Fitting a nanobody to basic phospholipase A2 PC17

This site on basic phospholipase A2 PC17, from Laticauda laticaudata, mixes aliphatic and aromatic side chains with charged ones, so a binder has to cover greasy surface without stranding polar groups away from water. All structures and binding effects here were computed rather than measured, and may be mistaken.

Target sequence: NLIQFTYLIECANKGRRTSFNYADYGCYCGIGGSGTPVDKLDRCCKTHDECYAQAEKKGCYPKLTMYNYYCGEGGPYCNSKTECQRFVCDCDVRAADCFARYPYNNKNYNINTSKRCK

Starting nanobody: QWQLVESGGGLVQAGGSLRLSCTASGFTISDAVVGWYRQTAGNEREWVAAIEDDGRTGYADSVKGRFTISRDNAKNTVYLQMNSLKPEDTAVYYCAAPPLYSGSTIPLGLYWGQGTPVTVSS

Predicted starting complex, target first:
């Protein structure tokens, strides 16, 4: 669920960044959901949005589904058994790892999405 | 500052009912996914129920059919109606809300209330 996603983001970033840093980034992280992603980090968010859309089509509830996960030295990973729990957990872990992998450009935080994301 | 306050807990006999409230200040509760969790001593918090920003609801199997989550936007409050209570429902109940920009899948942050204790006697 989204509460667990905040912890996964923090885990993958080793505490250097939190969900707040990604809540309004580019065209797909938080506000928006259209246009060309502004960078590779924004592509992570687009992929995550698409992953949640697929979970919903399968009859899962990605914002609400509680899954099992661990935060280890290599970052977050999933330990969930049901189809919905595993699918949603994988969406979140992949996104959290993706966020930590690519550079964070402060110029892409809080952009004018109505103007730049068409 | 953003806060959540739970209320409505207490002592009730098995088979009884309680209504818990989670009131937000500093943000609009309808912009968040709001979850109810419960915790017994020595255990991790267990998810109970949640309501999404679009109004969809979900329940843990252990409470489905007995508990109902709802939202009153005018009061900035989420409720948990708990019916047919069992001694196993005894716990401290917490609400949590990751506020979102509308339609977002990435929370602005995470806020917990302080908890409201519920005791169900046999």
């Amino acid at each position: 669920n989204l509460i667990q996603f905040t912890y996964l983001i923090e885990c993958a970033n080793k505490g250097r960044r939190t969900s707040f840093n990604y809540a309004d980034y580019g065209c797909y992280c938080g506000i928006g959901g259209s246009g060309t992603p502004v960078d590779k980090l924004d592509r992570c968010c687009k992929t995550h949005d698409e992953c949640y859309a697929q979970a919903e089509k399968k009859g899962c509830y990605p914002k609400l589904t509680m899954y099992n996960y661990y935060c280890g030295e290599g970052g977050p990973y999933c330990n969930s058994k049901t189809e919905c729990q595993r699918f949603v957990c994988d969406c979140d872990v992949r996104a959290a790892d993706c966020f930590a992998r690519y550079p964070y450009n402060n110029k892409n935080y809080n952009i004018n999405t109505s103007k730049r994301c068409k | 500052q953003w806060q959540l306050v739970e209320s409505g807990g207490g002592l009730v006999q098995a088979g009884g009912s309680l209504r818990l409230s989670c009131t937000a200040s500093g943000f609009t509760i309808s912009d968040a996914v709001v979850g109810w969790y419960r915790q017994t001593a020595g255990n991790e918090r267990e998810w109970v129920a949640a309501i999404e920003d679009d109004g969809r609801t979900g329940y843990a199997d252990s409470v489905k059919g007995r508990f109902t989550i709802s939202r009153d936007n005018a009061k900035n409050t989420v409720y948990l109606q708990m019916n047919s209570l069992k001694p196993e429902d005894t716990a401290v109940y917490y609400c949590a809300a990751p506020p979102l920009y509308s339609g977002s899948t990435i929370p602005l942050g995470l806020y917990w209330g302080q908890g409201t204790p519920v005791t169900v006697s046999s």

Numbering is sequential along each chain, not by an antibody scheme. Each round began from the template, meaning the best design so far.

Round 1 made P98A and L108R in CDR3. P98 had rested on target L2 and I3, and L108 on target F20 and A23. The pair seemed to help predicted binding greatly and became the template. A98 only grazed target I3, and R108 brushed target S19, F20 and A23, so the contacts did not explain the gain.

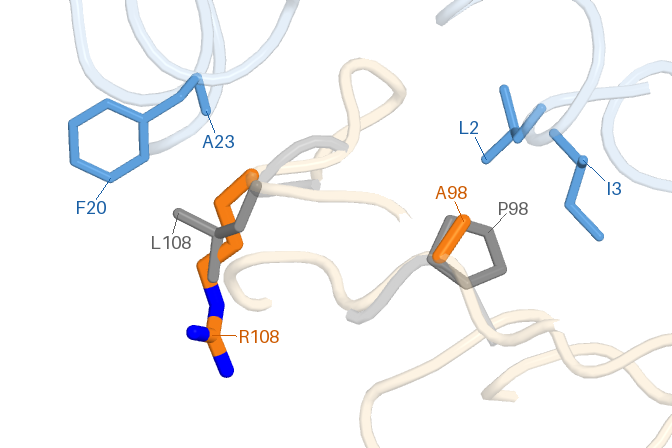
P98A and L108R near target L2, I3, F20 and A23, with old side chains gray, new ones orange and target residues blue. Each close-up shows one of several predicted models, with close polar atoms joined by dashes; the description keeps to bonds found in a majority of the models.

Round 2 combined V33I in CDR1, where valine touched target L2, with R108L at the lightly engaged arginine. This made for a worse predicted binder. I33 reached target L2 and I3 and L108 met target A23, but binder T105 lost its hydrogen bond to target H48. The extra bulk may have nudged CDR3.

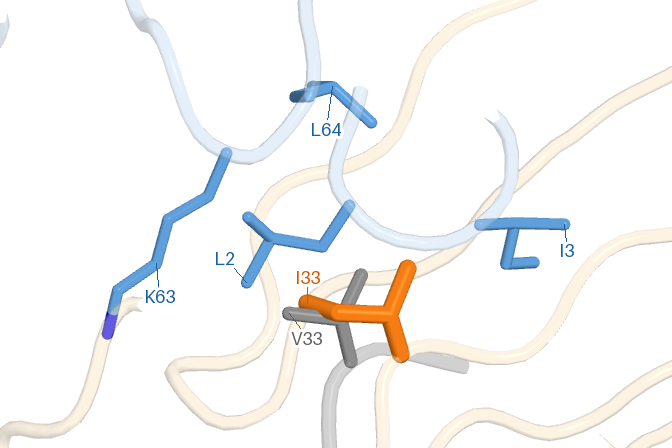
V33I with target L2, I3, K63 and L64.

Round 3 tried Y101F and I106F in CDR3. Y101 lay against target A23, D24 and I31, and I106 among target Y22, A23, C29 and F99. The modelled hold was far looser, with no reliable placement. A ring may have overfilled the isoleucine's pocket, though the missing tyrosine hydroxyl could also have mattered.

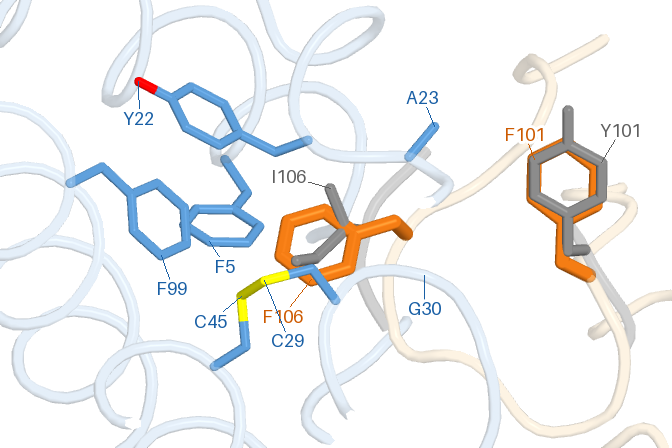
Y101F and I106F with target F5, Y22, A23, C29, G30, C45 and F99.

Round 4 made P107W, replacing a CDR3 proline that touched target L2 and T6 and hydrogen-bonded through its backbone to target S19. It was a large predicted loss, leaving the binding geometry uncertain. Tryptophan probably needed too much room and gave up proline's restraint on the loop.

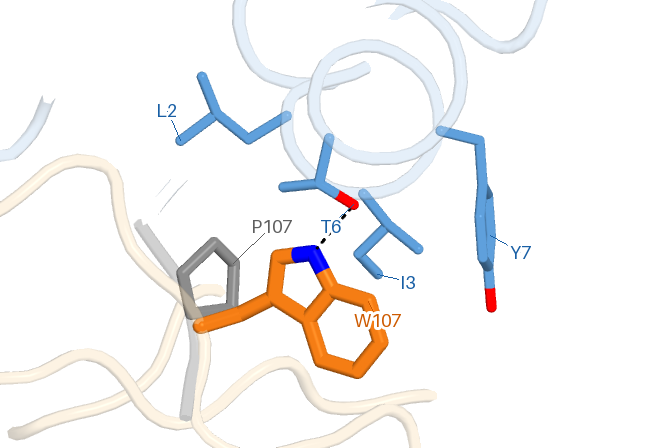
P107W with target L2, I3, T6 and Y7, the old binder overlaid on the new pose.

Round 5 placed L100R in CDR3, where leucine leaned on target L2. It seemed to hurt predicted binding. R100 lay against target K63, while binder V33, Y37 and W47 lost packing on target L2, I3 and M66, respectively. Despite new hydrogen bonds from binder Y37, trading a hydrophobic contact for neighbouring positive charges was probably costly.

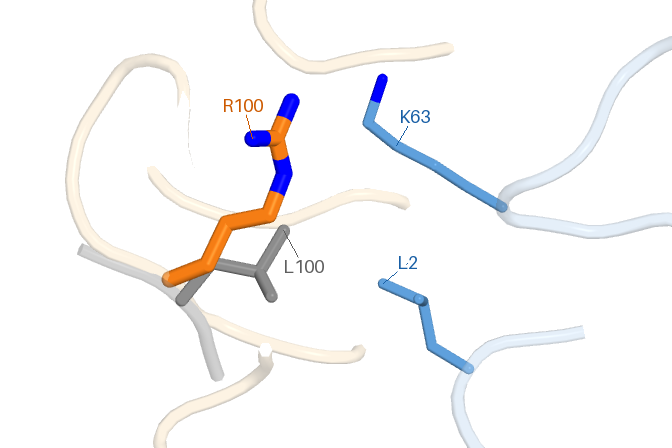
L100R with target L2 and K63.

Round 6 paired V33Y, at the valine on target L2, with G58L in CDR2, where glycine scarcely reached target L64. The predicted result was a far worse binder with no dependable pose. Tyrosine may have crowded the interface, but this round could not separate the substitutions.

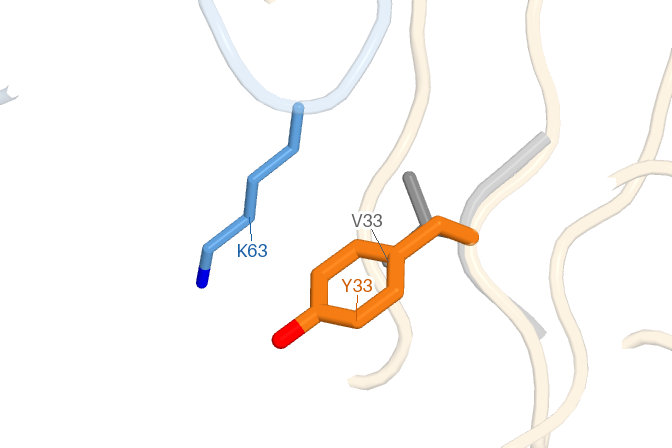
V33Y with target K63, the old binder overlaid on the new pose.

Round 7 tried G58M alone at that glycine beside target L64. The computed hold was looser than the template's. M58 settled against target Y61 and the nanobody sat differently, suggesting that the long side chain did not fit the original arrangement.

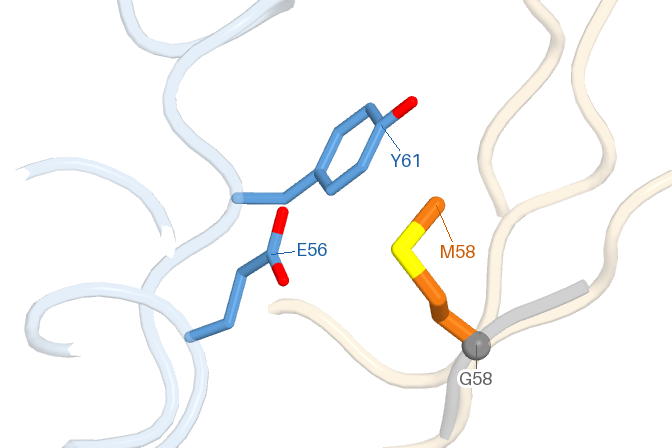
G58M with target E56 and Y61, the old binder overlaid on the new pose.

Round 8 made A98I, enlarging the CDR3 alanine that grazed target I3. This was a large loss for predicted binding. I98 contacted target L2 and L64 in an altered pose, perhaps because a branched side chain lacked room there.

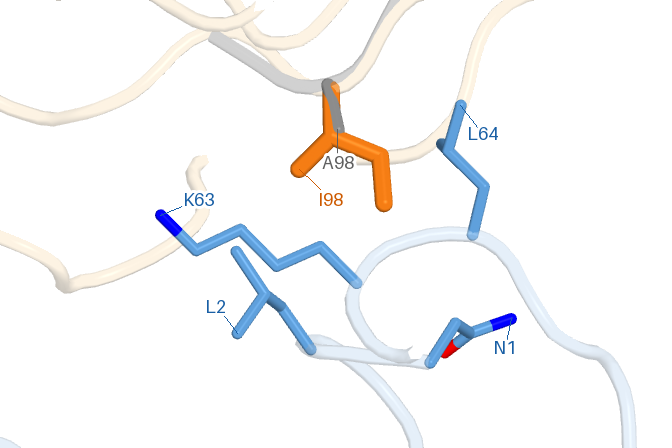
A98I with target N1, L2, K63 and L64, the old binder overlaid on the new pose.

Round 9 combined G35W in CDR1 with R108D. The glycine had skimmed target I3, and the arginine target S19, F20 and A23. Together they seemed to hurt modelled binding. W35 covered target N1, L2 and I3, and D108 stayed peripheral, but hydrogen bonds from binder P107 to target S19 and binder W112 to target Y7 disappeared. Either the bulk or the charge reversal could have been responsible.

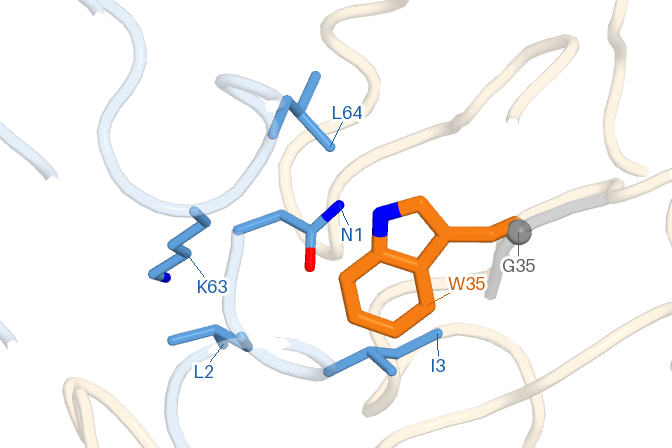
G35W with target N1, L2, I3, K63 and L64.

Round 10 restored proline with A98P, where alanine lightly met target I3. It made for an essentially unchanged predicted binder, so the template kept alanine. P98 regained packing on target L2 and I3, while binder P107 lost its bond to target S19. Since this variant differed from the start only by L108R, that substitution probably supplied the first round's gain.

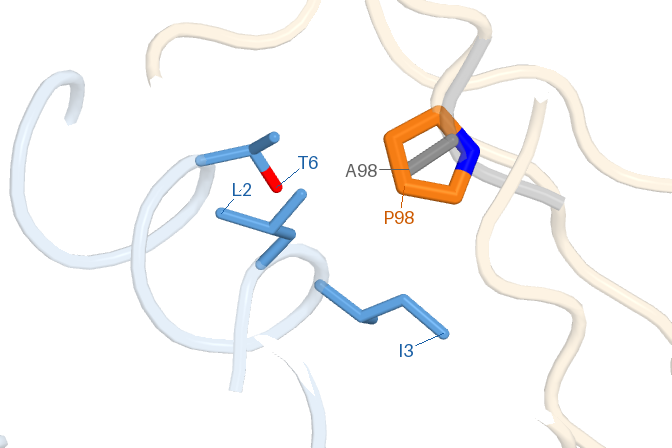
A98P with target L2, I3 and T6.

Round 11 made E52D in CDR2 and P99L in CDR3. Binder E52 lay on target K63 and L64, whereas P99 had no persistent target contact. The predicted hold was far firmer, and this became the template. D52 kept the contact with target L64, L99 stayed off the target, and binder A98 picked up target L2, although binder T105 lost its bond to target H48. A shorter acid or a more flexible CDR3 may have improved the seating, but neither was tested alone.

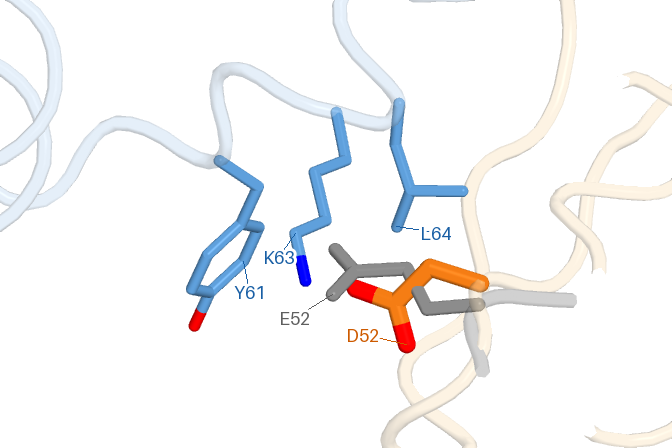
E52D with target Y61, K63 and L64.

Round 12 joined I51F in CDR2 to R108I. I51 had only brushed target L64, and R108 target F20 and A23. The pair was a predicted loss. F51 remained marginal, while I108 packed against target F20. As in the second round, added hydrophobic contact there came with a poorer result, though the accompanying substitution again clouded the cause.

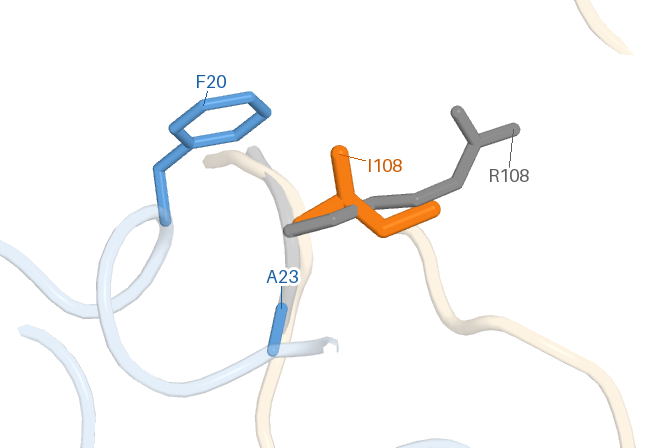
R108I with target F20 and A23.

Round 13 tested V33T at the CDR1 valine resting on target L2. It seemed to hurt computed binding. T33 only skimmed target L2, I3 and K63, and binder D52 came off target L64. Threonine resembles valine in shape, so its hydroxyl probably suited this greasy contact less than a methyl did.

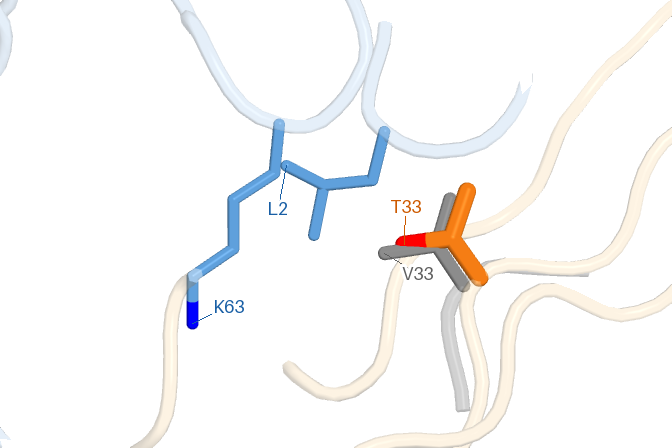
V33T with target L2 and K63.

Round 14 made T105Q and I106Q in CDR3. T105 hydrogen-bonded to target D49 and touched target Y52, while I106 sat among target Y22, A23, C29 and F99. They made for a slightly worse predicted binder. Q105 stayed on target Y52. Q106 met target C29 and C45 and hydrogen-bonded to target H48, D49 and the G30 backbone. Those bonds may have nearly repaid the cost of burying an amide.

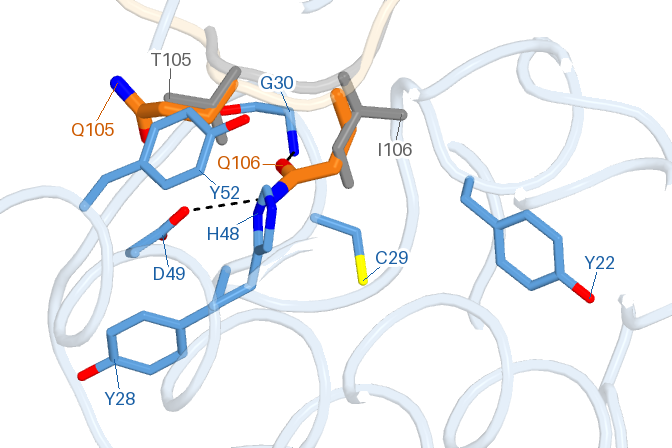
T105Q and I106Q with target Y22, Y28, C29, G30, H48, D49 and Y52.

Round 15 tried G58L alone, at the CDR2 glycine just within reach of target L64. The modelled hold was slightly firmer, and the template took it on. L58 packed against target L64, plausibly filling a small gap. Leucine's shorter, branched shape may have fitted better than methionine, although that was tried on an earlier template.

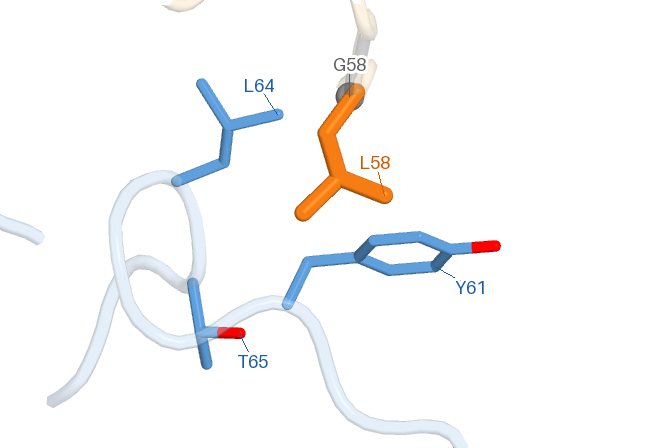
G58L with target Y61, L64 and T65.

Round 16 made R108G, removing the side chain that brushed target F20 and A23. It was a loss for predicted binding. G108 still grazed both, but binder Y101 left target A23, binder L110 left target T6, and binder R56 approached the like-charged target K63. Glycine may have loosened CDR3.

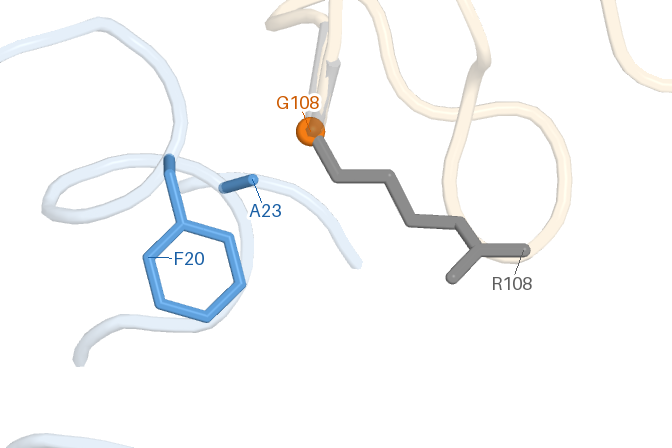
R108G with target F20 and A23.

The best design came from round 15. It carried E52D, G58L, P98A, P99L and L108R, had a confidently modelled interface, and was predicted to bind far better than the start.

Final sequence: QWQLVESGGGLVQAGGSLRLSCTASGFTISDAVVGWYRQTAGNEREWVAAIDDDGRTLYADSVKGRFTISRDNAKNTVYLQMNSLKPEDTAVYYCAAALLYSGSTIPRGLYWGQGTPVTVSS

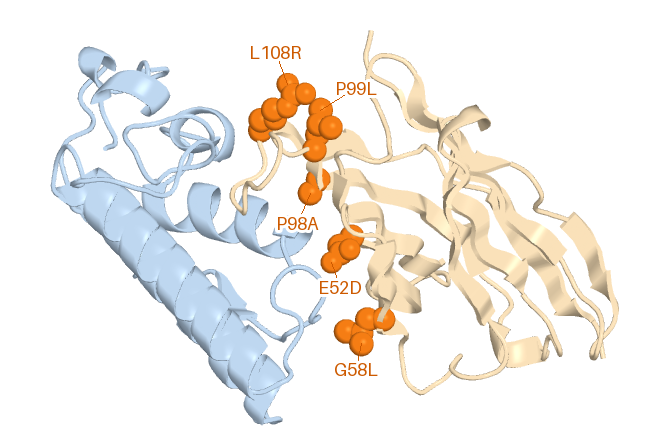
The final complex, target pale blue and binder pale orange, with side chains that differ from the start as orange spheres.

Overall, the predictions favored a largely hydrophobic CDR3 contact: I106 among target Y22, A23, C29 and F99, Y101 on target A23, D24 and I31, L100 and P107 on target L2, and L110 on target I3, T6 and Y7. Beside target L2 and I3, they preferred compact nonpolar residues, with valine at binder position 33 and alanine or proline at 98. CDR2 supplied complementary charge, with binder D53 and D54 pairing with target K63 and binder R56 with target E56, while binder L58 added a little on target L64. Arginine was favored at binder 108 despite its sparse contacts, and binder D52 and L99 were supported only as a pair. The predictions argued against extra bulk at binder 33, 98 and 107, and possibly 106, against a hydroxyl at 33, and against a positive charge facing target K63.